The target is a DUF3368 domain-containing protein from unclassified Diapherotrites.

Target sequence: MAKINQAVFDAGPVIHLTELNKQKCFYLFKKIFISKEVSEETKNSSKPKNFVIEILDGKHKDLTKIIAEKYELDLGEASSIALCRQNSIKLFFTDDLQARVFAKEQGIEVHGTIAILLRCFREKILSKEETIKTLKALKTDSSLFITADLIEFAVKEVKKF

Starting nanobody, numbered sequentially along the chain: EVQLVESGGGLVQPGGSLRLSCAASGYTSRIRVMGWYRQAPGKGREFVAAILNGGDADYADSVKGRFTISRDNSKNTVYLQMNSLRAEDTAVYYCAARRRSWGPYEYWGQGTQVTVSS

A model of the two together, with the target as the first chain:
């Protein structure tokens, strides 16, 4: 089975996959790095053993504050982007659109929770039916703001296979 | 600290229209989502509509096609245009806001009454 080697996660995808009881999707990744701030935000989320809490050095703690102020991001989002820079990790998962804009400007490949579900479908971690149900549940049963149009688009993409 | 003030509620006949406003003041720069919930007597609070700071909007099925949410970023104000009103739309309408695209709403208004009655 092909797996993604490593990525940094913001709190959103961790919480949303947990809300949907899709923690098996975390095994798509060999290692998931989270900042101390994200670890605190997700303390009530069950995390498998492939999560690694990474500590930012002083330079990157200062960078976190600058990023948060400049892009009006919370500390979890800003610390996650700083962690990408500190550890040279080029793949980041967040559901905040403003965090995604800044991450892309830094040359970081960035995706949200929908992308994790679609990749889990392609890797056969989720069946077609399970994927469609989970995509719909992301809108109805999770705390994520997401439009019906985006969910319908994702469901149509799954149905093509 | 963010304060939300609703206005525009009132009494209207079935089939009529109302426009609700929710003005946000205080530290509003980090608000990602603003929206409307409603609560009829003896019922729980239910989602009506929400709008992301970039303009993307979402609606409950029961109001889709009849209600439109919009925002004026220069005034930090969100509007709910309610058309084709029905008796079952009668409720107290609450404005809500949060700083994240996910998670619980952090700020709530005091509510404005909408009554649809012949």
């Amino acid at each position: 089975m092909a797996k993604i080697n490593q990525a940094v996660f913001d709190a959103g995808p961790v919480i949303h996959l947990t809300e949907l009881n899709k923690q098996k999707c975390f095994y798509l990744f060999k290692k998931i790095f989270i900042s101390k701030e994200v670890s605190e935000e997700t303390k009530n989320s069950s995390k498998p053993k492939n999560f690694v809490i990474e500590i930012l050095d002083g330079k990157h703690k200062d960078l976190t504050k600058i990023i948060a102020e400049k892009y009006e991001l919370d500390l979890g989002e800003a610390s996650s982007i700083a962690l990408c820079r500190q550890n040279s990790i080029k793949l980041f998962f967040t559901d905040d659109l403003q965090a995604r804009v800044f991450a892309k400007e830094q040359g970081i490949e960035v995706h949200g929770t929908i992308a994790i579900l679609l990749r889990c479908f392609r890797e056969k971690i989720l069946s077609k039916e399970e994927t469609i149900k989970t995509l719909k549940a992301l809108k109805t049963d999770s705390s994520l703001f997401i439009t019906a149009d985006l969910i319908e688009f994702a469901v149509k993409e799954v149905k093509k296979f | 600290e963010v304060q939300l003030v609703e206005s525009g509620g009132g009494l209207v006949q079935p089939g009529g229209s109302l426009r609700l406003s929710c003005a946000a003041s205080g530290y509003t720069s980090r608000i990602r989502v603003m929206g409307w919930y409603r609560q009829a007597p003896g019922k729980g609070r239910e989602f009506v509509a929400a709008i992301l700071n970039g303009g993307d909007a979402d609606y409950a099925d029961s109001v889709k096609g009849r209600f439109t949410i919009s925002r004026d970023n220069s005034k930090n104000t969100v509007y709910l245009q309610m058309n084709s009103l029905r008796a079952e739309d009668t409720a107290v309408y609450y404005c809500a806001a949060r700083r994240r695209s996910w998670g619980p709403y952090e700020y709530w208004g005091q509510g404005t009454q909408v009554t649809v009655s012949s």

Every structure and every effect on binding described here is a computed prediction, not a measurement.

## Threonine at 58

What happens with D58T, in the binder's CDR2? The design ranks lower than the starting sequence, which remains the template, our best design so far. Asp58 forms a salt bridge with the target's Lys139 and rests against its Phe145. The variant cannot be placed with confidence, but neutral threonine could not keep that charge pairing.

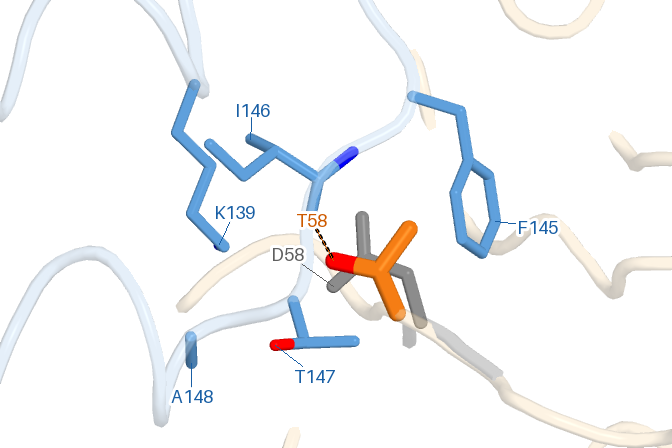
D58T near target Lys139 and Phe145, with the old side chain gray, the new one orange and target residues blue. Dashes in these pictures mark polar contacts in a single prediction; the description keeps to bonds found in a majority of the models.

## Glutamine at 30

How does R30Q fare in CDR1? Predicted binding is reduced, and the template stays. The binder's Arg30 lies against target Glu72, in an acidic loop. No reliable arrangement emerges for glutamine, so we can only infer that the positive charge matters.

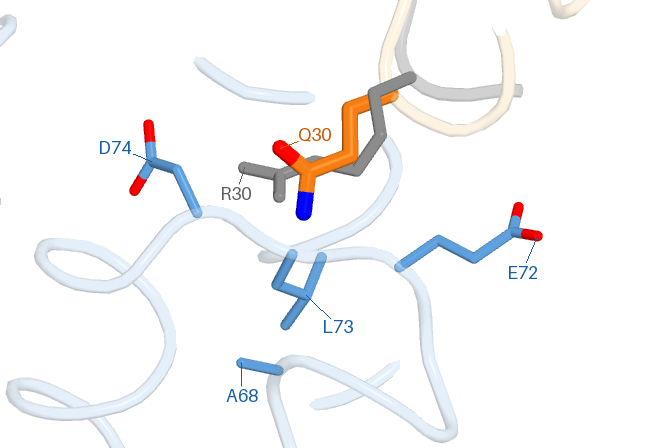
R30Q beside target Glu72, Leu73 and Asp74.

## Threonine at 101

Can one extra methyl group, from S101T in CDR3, make a difference? The variant is predicted to bind more tightly and becomes the template. Like serine, Thr101 hydrogen-bonds to the backbone of target Asp95 and pairs backbone to backbone with target Phe145. These unchanged contacts do not explain the gain, though a branched side chain may steady the loop.

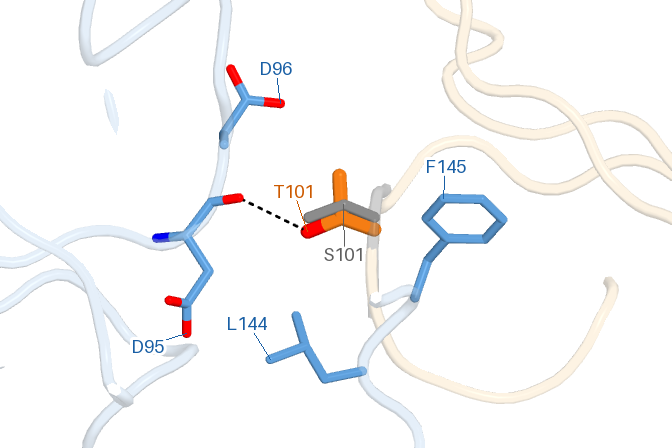
S101T with target Asp95, Asp96, Leu144 and Phe145.

## Proline at 51

What does I51P do to CDR2? It ranks far lower and is dropped. The binder's Ile51 only grazes target Phe145, and the variant's placement is uncertain. Proline restricts the backbone and lacks an amide hydrogen, so it may distort the support for neighbors that do meet the target.

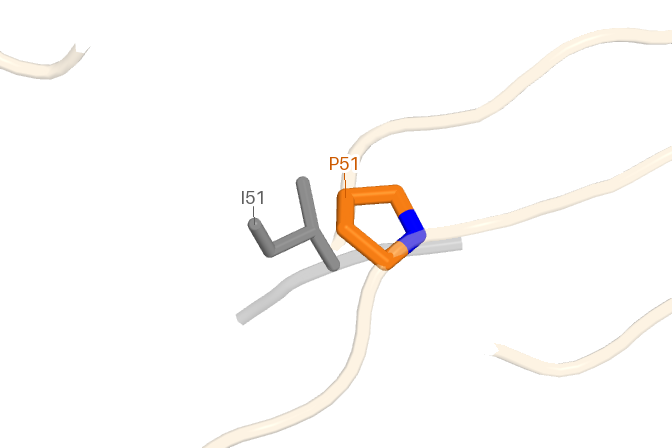
I51P, with no target residue near enough to be drawn.

## Aspartate at 98

Suppose R98D reverses a charge in CDR3: what follows? Predicted binding falls sharply, so Arg98 stays. This arginine hydrogen-bonds to the backbone of target Ser143. Aspartate yields no dependable model of the complex; it is much shorter and cannot donate a hydrogen bond through its side chain, which probably costs that link.

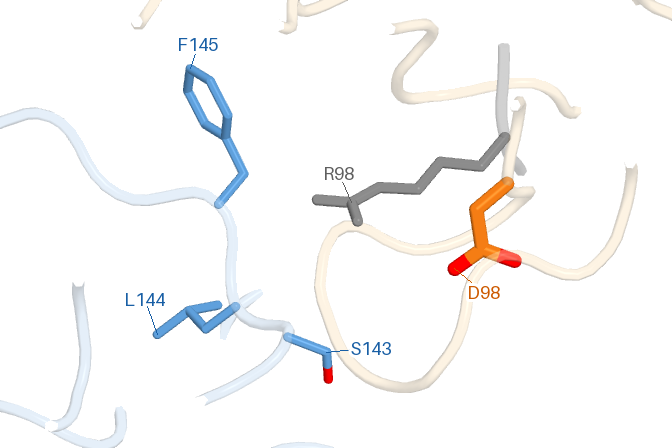
R98D near target Ser143, Leu144 and Phe145.

## Arginine at 102

What comes of trading an aromatic ring for a charge with W102R in CDR3? The design scores above the template and takes its place. Trp102 sits against target Ala11, Gly12, Ile15, His16 and Leu144. Arg102 keeps the contacts with Gly12, Ile15 and His16 and adds a salt bridge to target Glu41. That pairing seems to outweigh both the lost packing and the loss of binder Thr101's hydrogen bond to target Asp95.

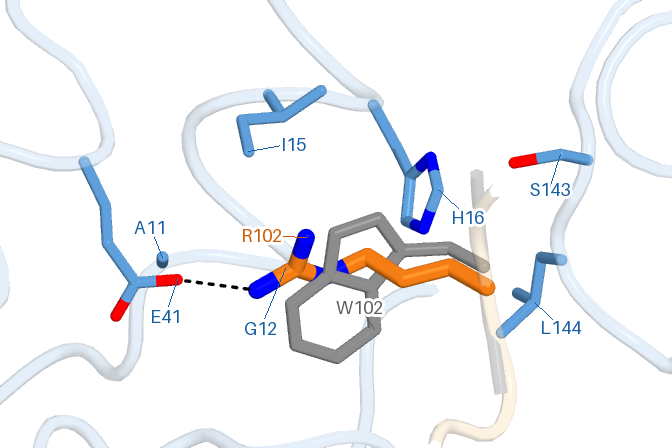
W102R among target Ala11, Gly12, Ile15, His16, Glu41 and Leu144.

## Asparagine at 52

And if L52N makes a CDR2 side chain polar? Predicted binding is greatly improved, and Asn52 joins Thr101 and Arg102 in the template. Leucine and asparagine both lie against target Phe145. The new contact appears elsewhere, as binder Asp58 gains a hydrogen bond to the backbone of target Ala148. Perhaps the smaller residue lets CDR2 settle more closely.

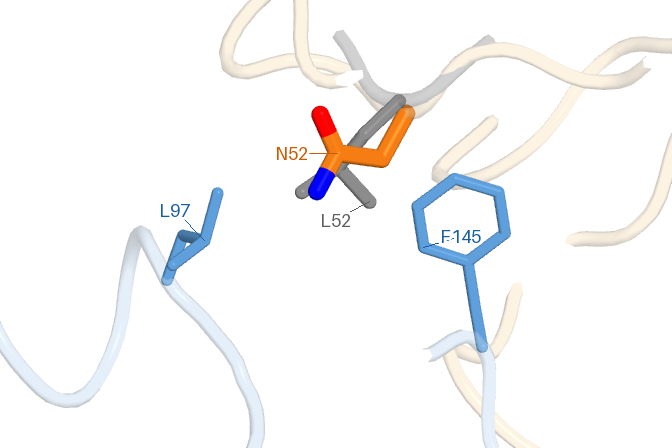
L52N beside target Leu97 and Phe145.

## Glycine at 29

Does removing a CDR1 side chain through S29G matter? Predicted binding is essentially unchanged, and the template keeps serine. Ser29 rests on target Glu72, whereas glycine only brushes it, suggesting that this contact contributes little.

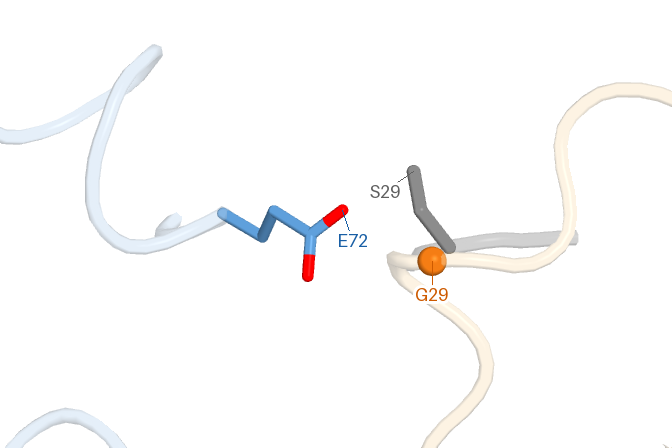
S29G next to target Glu72.

## Glutamate at 56

What about lengthening a CDR2 acid with D56E? The design ranks about level with the template and is not adopted. Both acids make only glancing contact with target Leu97, Phe145 and Thr147, so the extra reach apparently finds no new partner.

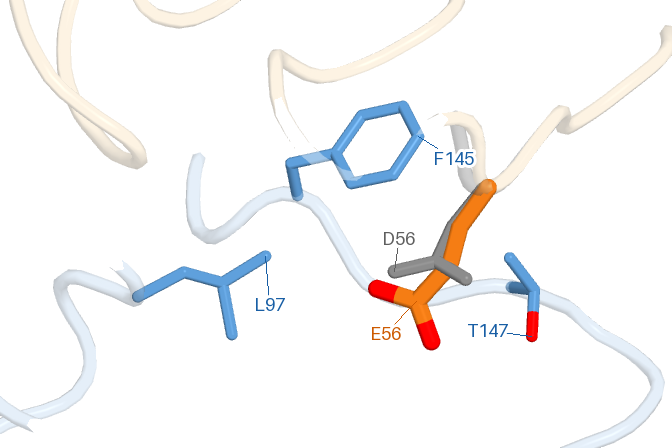
D56E near target Leu97, Phe145 and Thr147.

## Aspartate at 30

Where does R30D leave the binder? It is predicted to bind more weakly, and arginine is retained. In the current template, Arg30 hydrogen-bonds to the backbone of target Glu72 and lies along Glu72, Leu73 and Asp74. Aspartate hardly reaches Glu72. Together with glutamine's result, this suggests that the acidic loop prefers a long, positive side chain.

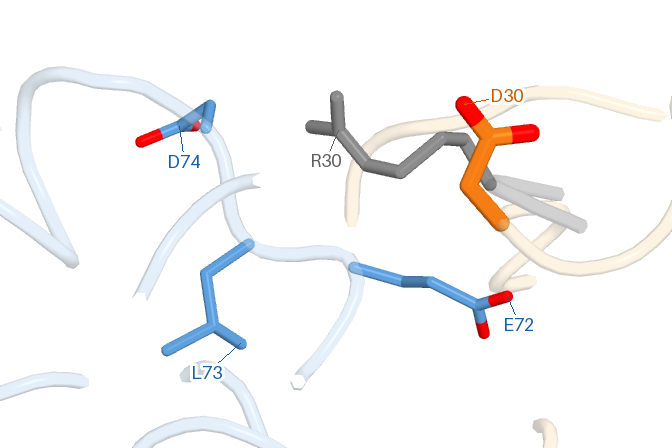
R30D with target Glu72, Leu73 and Asp74.

## Leucine at 32

How does a hydrophobic replacement, R32L, do in CDR1? It scores far below the template and is set aside. Arg32 forms a salt bridge with target Asp96, hydrogen-bonds to the target's Glu72 backbone and contacts its Gln98. Leucine merely skims Asp96 and Gln98, and binder Ser29 also loses its packing against Glu72. Arg32 therefore appears to anchor this loop.

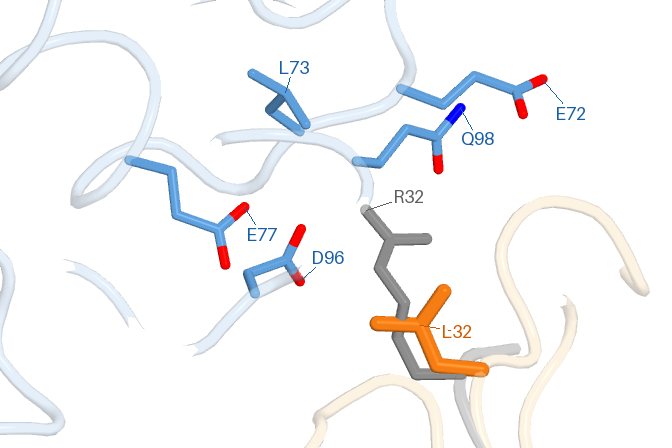
R32L among target Glu72, Asp96 and Gln98.

## Lysine at 29

What does an added positive charge, S29K, bring to CDR1? Predicted binding stays about the same, so the template stands. Lysine leans on target Glu72 as serine does, without forming a salt bridge. Being near an acid is apparently not enough.

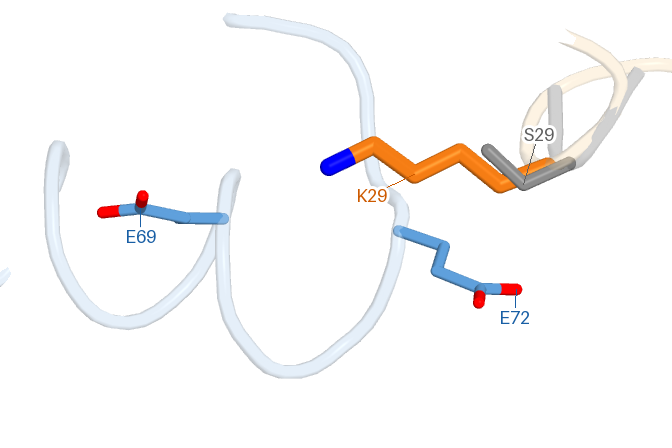
S29K near target Glu69 and Glu72.

## Tryptophan at 102

With Asn52 now in place, what does the reversion R102W do? It ranks lower, and Arg102 remains. Tryptophan contacts target Gly12 and His16 but gives up arginine's packing on Ile15 and its salt bridge to Glu41. The preference for arginine thus holds with either leucine or asparagine at binder position 52.

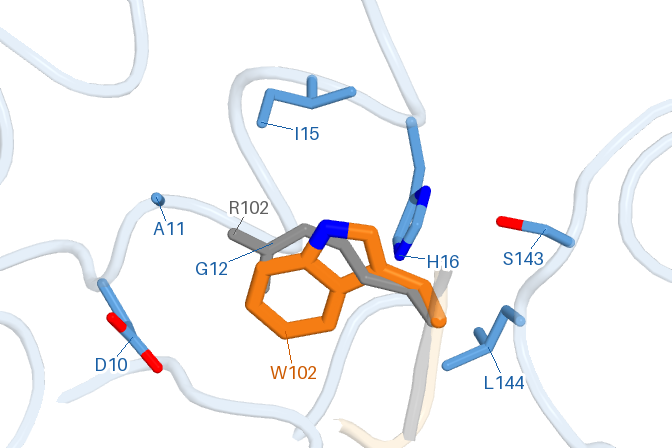
R102W beside target Gly12, Ile15 and His16.

## Phenylalanine at 52

What if N52F puts an aromatic ring in CDR2? The variant is predicted to bind far more weakly and is discarded. Asn52 sits against target Phe145, but the model gives no trustworthy position for the new complex. Since asparagine also ranks above leucine, the likely reading is that this spot is ill suited to hydrophobic bulk.

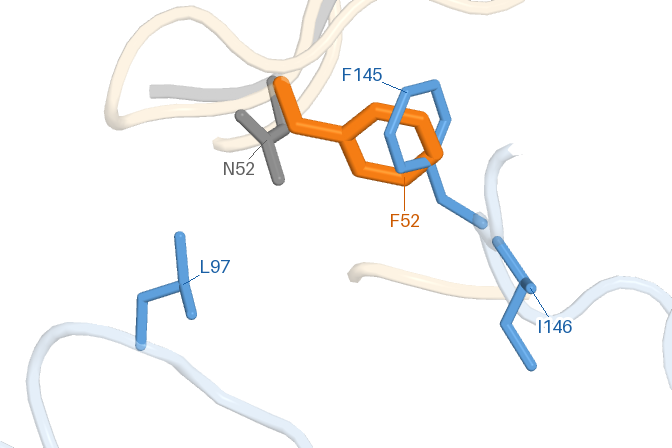
N52F laid onto the earlier design's pose, near target Leu97, Phe145 and Ile146.

## Glutamate at 102

How does the charge swap R102E turn out? Predicted binding is greatly reduced, leaving the template as it is. Glutamate touches target His16 and Ser143 but loses Gly12, Ile15 and the salt bridge with Glu41, which it may now repel. Binder Gly103 gains a backbone-to-backbone hydrogen bond with target Ser143, but this does not make up the difference.

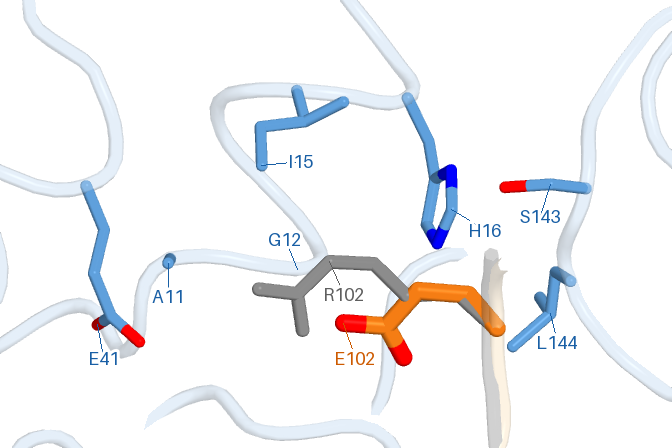
R102E with target His16, Glu41 and Ser143.

## Serine at 58

What is the effect of D58S in CDR2? The design scores below the template, so aspartate stays. Serine keeps the contact with target Phe145 but loses the Lys139 salt bridge, the Thr147 contact and the hydrogen bond to Ala148's backbone. Threonine also ranks lower here, which points to the carboxylate as the useful feature.

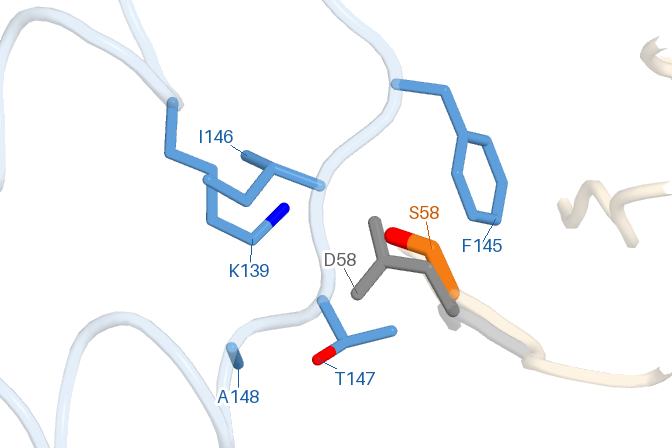
D58S among target Lys139, Phe145, Thr147 and Ala148.

## What the predictions favor

The best design carries L52N+S101T+W102R. It ranks far above the starting nanobody, and its interface is modelled with confidence.

Final sequence: EVQLVESGGGLVQPGGSLRLSCAASGYTSRIRVMGWYRQAPGKGREFVAAINNGGDADYADSVKGRFTISRDNSKNTVYLQMNSLRAEDTAVYYCAARRRTRGPYEYWGQGTQVTVSS

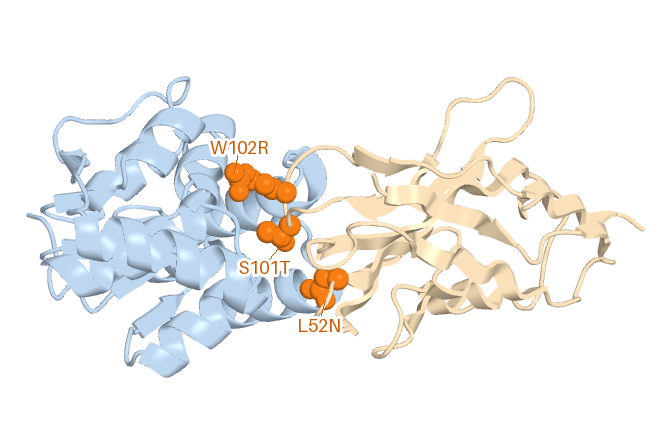
The final complex, with the target pale blue, the binder pale orange and side chains that differ from the start shown as orange spheres.

So what does this target want? The predictions favor arginines facing its acidic surface: binder Arg30 along the Glu72 loop, Arg32 at Asp96 and Arg102 at Glu41. Binder Arg100 also pairs with target Glu41 and Asp74, and framework Lys64 with target Asp149, though neither is tested.

Around target Phe145, they favor compact side chains: binder Asn52, with the untested Val33 and Ala50. Binder Arg98, Thr101 and Gly103 hold the neighboring target backbone through hydrogen bonds, while position 58 needs an acid to meet target Lys139.

Binder positions 29 and 56 tolerate the replacements tried. The predictions argue against acids at 30, 98 and 102, neutral residues at 30, 32 and 58, hydrophobic bulk at 52 and proline at 51.